# Nanobody variants against an Orbaceae helix-turn-helix domain-containing protein

Target, a helix-turn-helix domain-containing protein from Orbaceae (possibly one domain of it): MINDESNISRLITMSELQEMTQLCRNTLMSLADKGEFHVYKLGKRRIAFKLEEIEDWLTRCKVKLS

Starting nanobody, numbered sequentially along the chain: QVQLQESGGGLVQAGGSLRLSCAKSGRTSSLYSDGWFRQAPGKEREFVAAILKFGDITNYADSVKGRFTILRDKGMNTAYLQMNSLEPEDTAVYYCAASRSVFFNPANVNFWGQGTQVTVSS

Nothing was measured: all structures and effects on binding are model predictions.

## CDR3 and the target's C-terminal tail

The first variant, N59→I + R100→Y, was computed to be strongly unfavorable. In the starting design, CDR2 residue N59 hydrogen-bonded to target S66, and CDR3 residue R100 formed a salt bridge with target E19. Isoleucine has no polar group and tyrosine no positive charge, so either loss could explain why no reliable complex emerged.

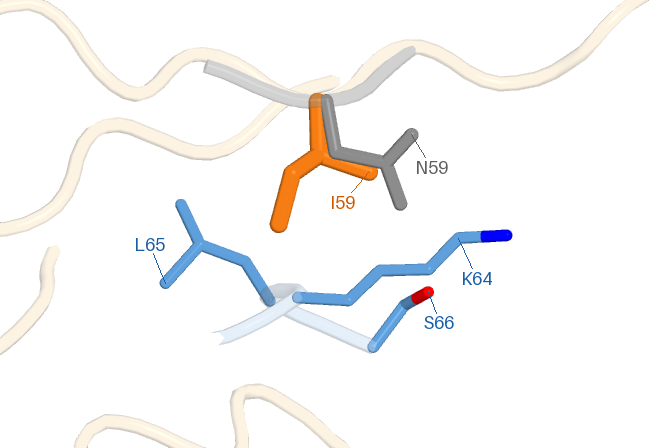
N59→I overlaid on the earlier pose near target K64, L65 and S66, with the old side chain gray, the new one orange and target residues blue. The close-ups each come from a single predicted structure, whose polar contacts are dashed; some don't hold up in repeat predictions, and the text doesn't count them.

For F103→I + N108→D, both in CDR3, the predicted effect was strongly negative. F103 had rested against target T21 and Q22, while N108 only grazed Q22. The variant could not be placed with confidence. Losing the broad aromatic ring was a plausible cause, though the added charge may also have mattered.

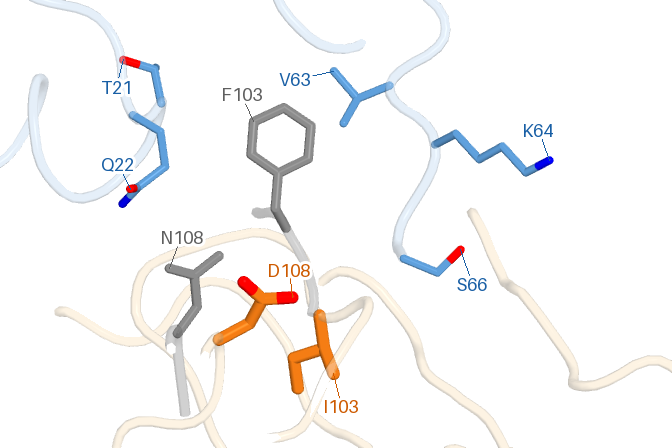
F103→I + N108→D overlaid on the earlier pose near target T21, Q22 and V63.

T58→K + S101→T + N108→G was computed to be highly unfavorable. Binder S101 had hydrogen-bonded to the backbone of target M20, whereas binder T58 and N108 merely brushed target L65 and Q22, respectively. Threonine keeps a hydroxyl, so these contacts did not readily explain why the pose became uncertain.

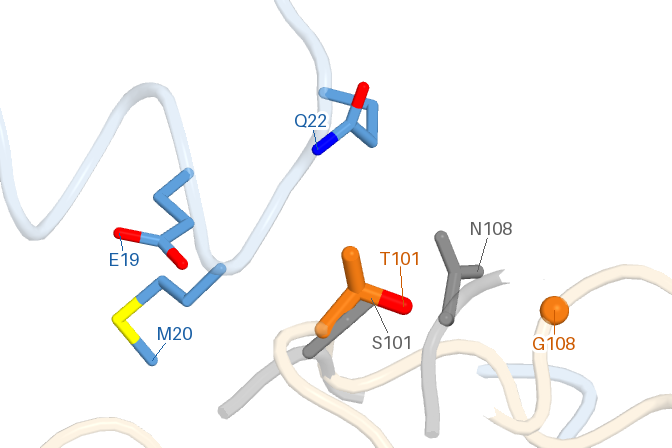
S101→T + N108→G with target E19, M20 and Q22.

I57→R + V102→P also had a strongly negative predicted effect. In CDR3, V102 had lain against target V63 and shared a backbone hydrogen bond with target M20. Proline lacks an amide hydrogen and restricts the backbone, which may have broken that pairing. In CDR2, arginine brought a charge where I57 had lightly touched the nonpolar target V63 and L65. No dependable pose remained.

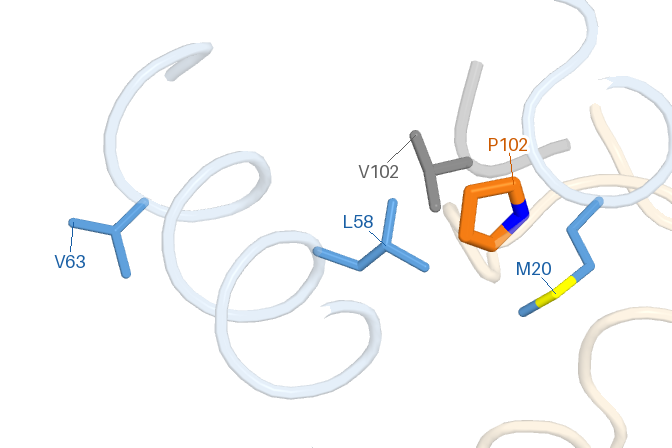
V102→P with target M20, L58 and V63.

Y32→M + V102→I + A107→G was computed to be unfavorable, and its placement was uncertain. CDR1 residue Y32 had covered target M20 and L51, a hydrophobic patch that flexible methionine might fill less well than a ring. V102→I enlarged the side chain beside target V63, and binder A107 had no persistent contact. Their separate effects could not be told apart.

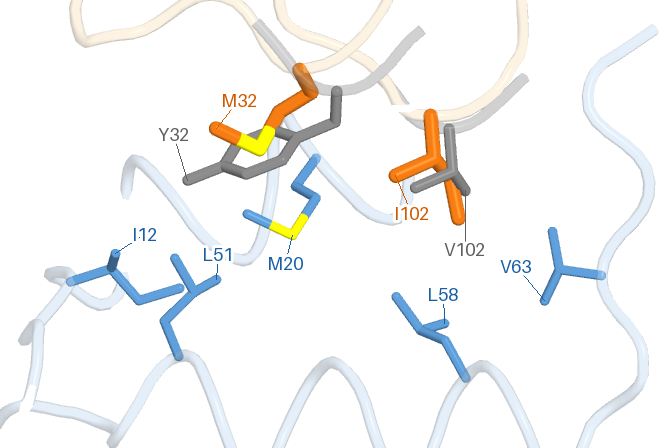
Y32→M + V102→I with target M20, L51, L58 and V63.

The predicted effect of S33→T + S101→K + V102→I was positive, and this variant became the current lead. Binder K101 gave up serine's hydrogen bond but reached along target E19 and Q22, forming a salt bridge with E19. Binder I102 kept the backbone bond to target M20 and now nestled against M20, T21 and L58 instead of V63. In CDR1, T33 gained a faint contact with target L65.

Elsewhere, binder I57 settled onto target L58, V63 and L65, while R100 lost its salt bridge and F103 lost its contact with target Q22. Charge pairing and fuller hydrophobic packing probably outweighed the losses, but no single edit could be credited.

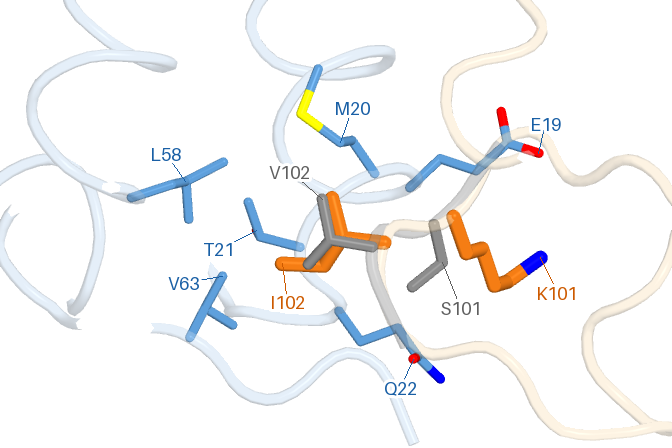
S101→K + V102→I with target E19, M20, T21, Q22 and L58.

R100→L alone was computed to be strongly unfavorable, leaving no credible pose. Binder R100 had still lain along target E19, even without the salt bridge. The result suggested that arginine's length or positive charge remained useful beside this acidic residue, and leucine offered neither.

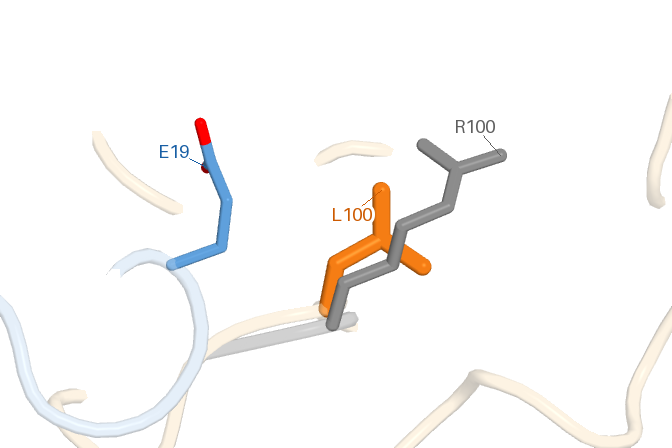
R100→L with target E19.

## CDR2 and the target helix around E55

For T33→F + F54→N, the predicted effect was sharply negative. CDR2 residue F54 had spread across target L51, E55 and L58, a surface that the smaller asparagine could hardly cover. Meanwhile, a bulky ring replaced binder T33, which had just reached target L65. Lost packing or crowding could each account for the unresolved pose.

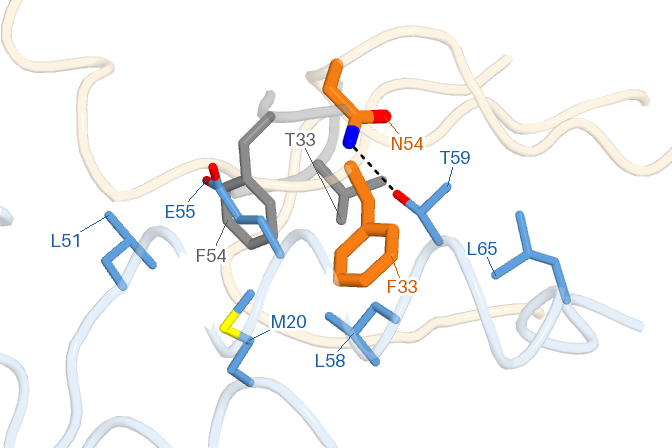
T33→F + F54→N with target L51, E55, L58 and L65.

T58→I + N105→T was computed to be favorable and was carried forward as the current lead. Neither new side chain, in CDR2 and CDR3 respectively, held a lasting contact, and binder T58's light touch on target L65 disappeared. Binder F54 gained a backbone hydrogen bond to target E55, but I57 and F103 both left target V63, and binder D56 approached the like-charged target D56. These mixed shifts did not clearly explain the gain, which may have come indirectly through loop shape.

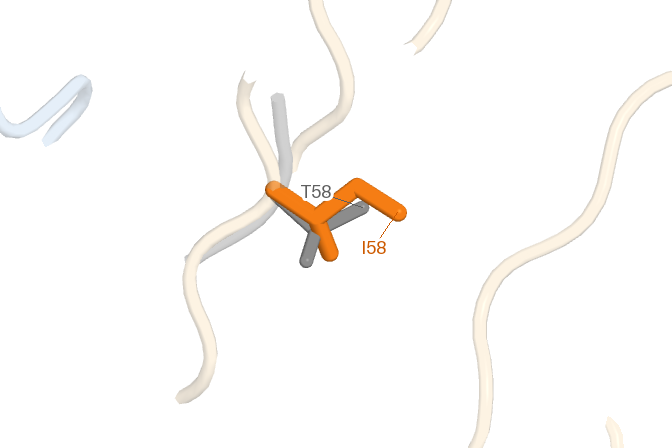
T58→I, with the old binder overlaid on the new pose and no target residue close enough to draw.

F54→D by itself had a strongly negative predicted effect. In the current lead, F54 contacted target I8, L51, E52 and E55, besides making its backbone bond to E55. Aspartate removed the ring and set a negative charge beside the target's glutamates, a likely reason the model found no convincing pose.

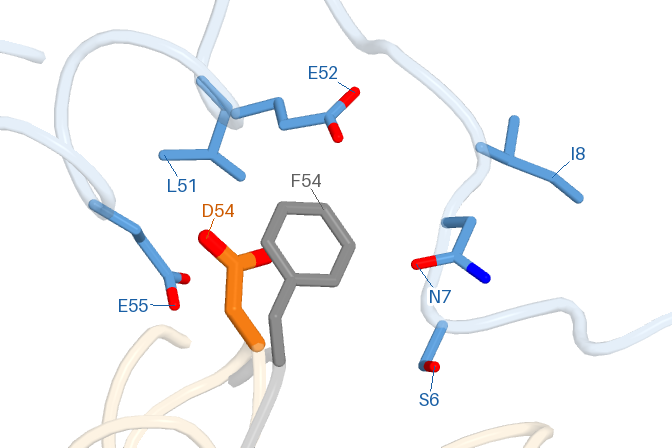
F54→D overlaid on the earlier pose near target I8, L51, E52 and E55.

F54→D + F104→M + N110→T was computed to be very unfavorable as well, with no trustworthy placement. In CDR3, F104 had shared a backbone hydrogen bond with target L65, and N110 had no stable contact. The aspartate had been damaging on its own, so little could be learned about the other edits.

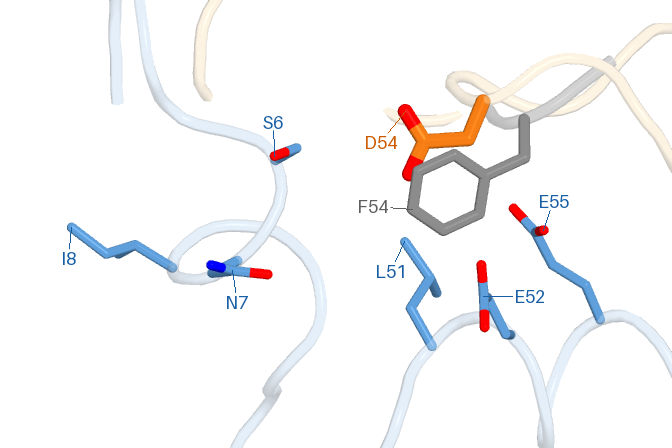
F54→D with target I8, L51, E52 and E55.

The predicted effect of Y32→M + F104→L was strongly negative, and the complex was poorly defined. Binder Y32 had been touching target I12, M20 and L51. Leucine could in principle preserve F104's backbone bond to target L65, so suspicion fell on the loss of tyrosine, although that edit was never isolated.

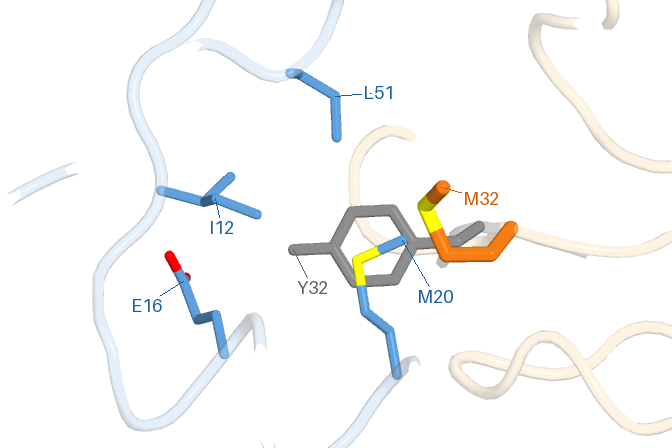
Y32→M with target I12, E16, M20 and L51.

F54→D + N110→T was computed to be strongly unfavorable. The pose was again unreliable, and changing the non-contacting binder N110 evidently did not make up for trading F54's packing for a charge near target E52 and E55.

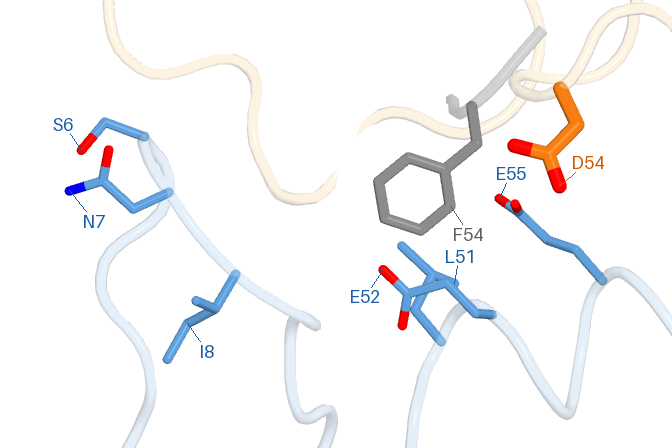
F54→D with target L51, E52 and E55, along with nearby I8.

For F54→D + G55→K, the predicted effect was positive, and the pair joined the current lead. Binder D54 lacked the ring's contacts and sat near the like-charged target E55. However, where binder G55 had only skimmed target E55, K55 lay along it and formed a salt bridge with target D56. Binder D56 no longer sat close to those acids, and I57 and F103 regained target V63.

Since F54→D alone had been strongly unfavorable on the same background, the lysine made the difference, probably by offsetting the local negative charge. G55→K was not tried alone, so whether the aspartate contributed anything remained unknown.

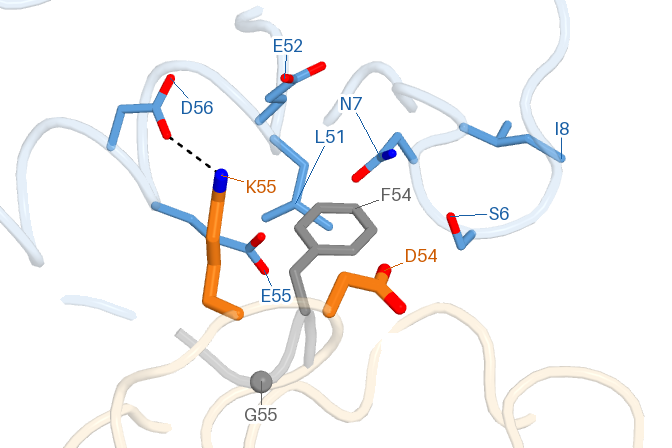
F54→D + G55→K with target L51, E52, E55 and D56.

## Contacts around target L65 and the CDR1 edge

I57→N + F104→Y was computed to be highly unfavorable. Binder I57 had fitted among target L58, T59, V63 and L65, a mostly nonpolar site poorly suited to asparagine. Tyrosine added a hydroxyl to the residue whose backbone paired with target L65. Either edit might have left the pose in doubt, though the lost packing offered the simpler explanation.

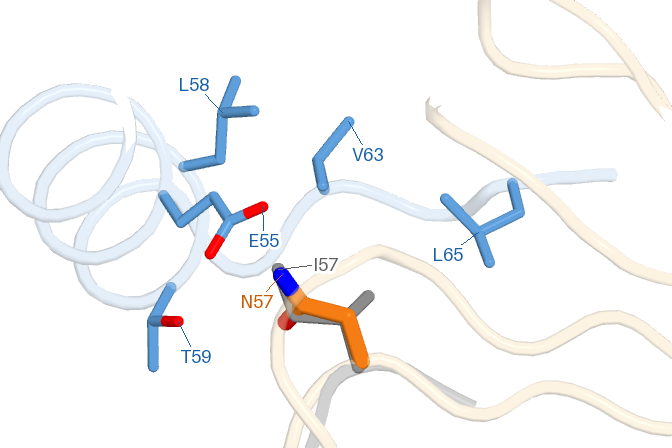
I57→N overlaid on the earlier pose near target L58, T59, V63 and L65.

F104→M alone had a positive predicted effect and was kept in the current lead. Binder M104 retained the backbone hydrogen bond with target L65, and CDR2 residue L52 gained contact with target L58. The flexible side chain may have let the loops settle more closely. This also supported F54→D as the liability in the earlier variant containing both edits.

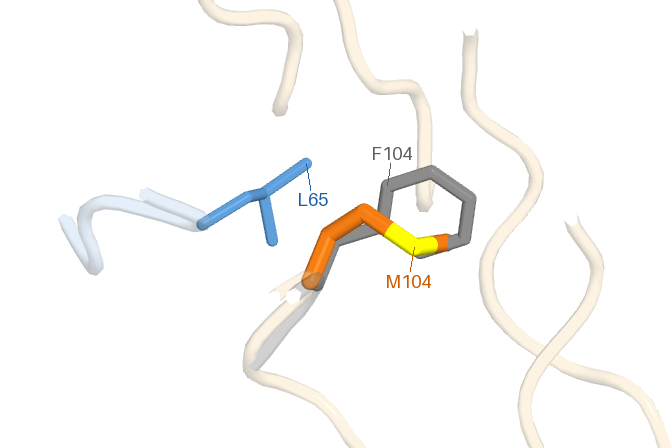
F104→M with target L65.

Y32→D + R100→H + N108→Y was computed to be strongly unfavorable and yielded no clear pose. Aspartate put a charge where binder Y32 had covered target M20 and L51. The shorter, mostly neutral histidine replaced R100 beside target E19, and a large ring replaced N108 at the fringe of target Q22. Any of these could have contributed.

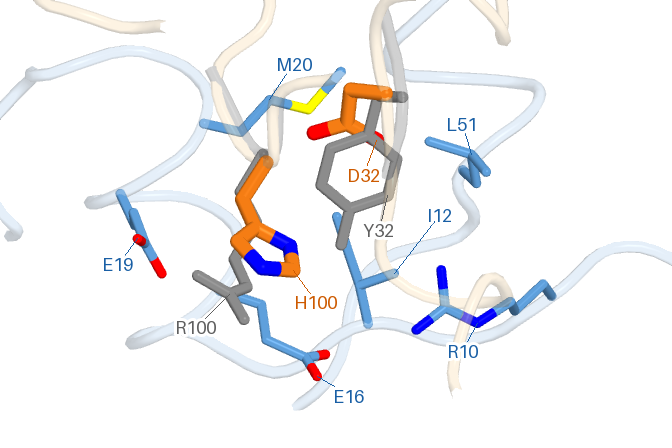
Y32→D + R100→H overlaid on the earlier pose near target E19, M20 and L51.

For S29→I, the predicted effect was strongly negative. This CDR1 serine had made a backbone hydrogen bond to target R10, and the variant had no well-defined pose. Isoleucine has the same backbone groups, so its branched bulk may have crowded the site or reshaped the loop.

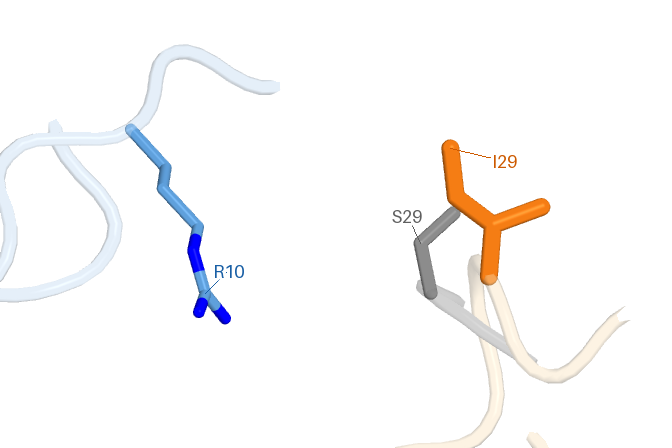
S29→I with target R10.

## The resulting interface

The best design carried S33→T + F54→D + G55→K + T58→I + S101→K + V102→I + F104→M + N105→T. Its predicted effect relative to the start was strongly positive, and its interface was modelled with confidence. In that model, the salt bridge to target D56 came from binder K53 rather than K55, so the exact lysine partner was uncertain.

Best design: QVQLQESGGGLVQAGGSLRLSCAKSGRTSSLYTDGWFRQAPGKEREFVAAILKDKDIINYADSVKGRFTILRDKGMNTAYLQMNSLEPEDTAVYYCAASRKIFMTPANVNFWGQGTQVTVSS

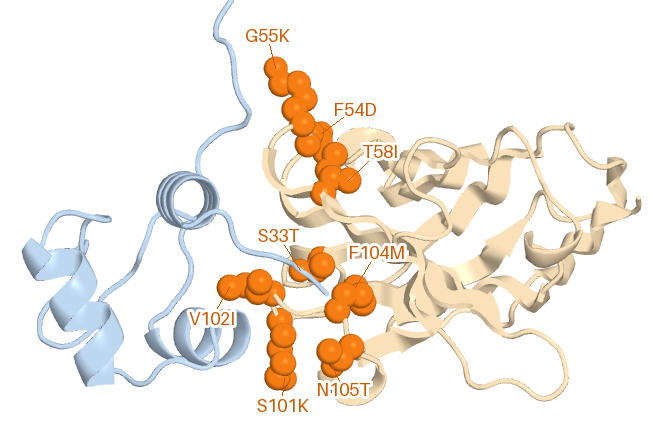
The whole final complex, with the target pale blue, the binder pale orange and side chains that differ from the start as orange spheres.

## What the target wants from a binder

The predictions favored hydrophobic coverage of the target's nonpolar surface. Binder Y32 supplied an aromatic ring over target M20 and L51, and I102 a branched aliphatic group against M20, T21 and L58. Binder L52, I57 and F103 together covered target L58, V63 and L65.

Positive side chains were favored beside the acidic patches: binder R100 and K101 at target E19, and CDR2 lysines near target E55 and D56. Backbone hydrogen bonds tied binder S29, I102 and M104 to target R10, M20 and L65, respectively. Serine was preferred to isoleucine at binder position 29 and methionine to phenylalanine at 104, while binder N59 provided a polar link to the target's tail.

The clearest predicted liabilities were leucine at binder position 100, isoleucine at 29, and aspartate at 54 without the added lysine at 55. On weaker evidence from combined edits, the predictions also argued against proline at 102, polar or charged residues at 57, and removing the rings at 32 or 103.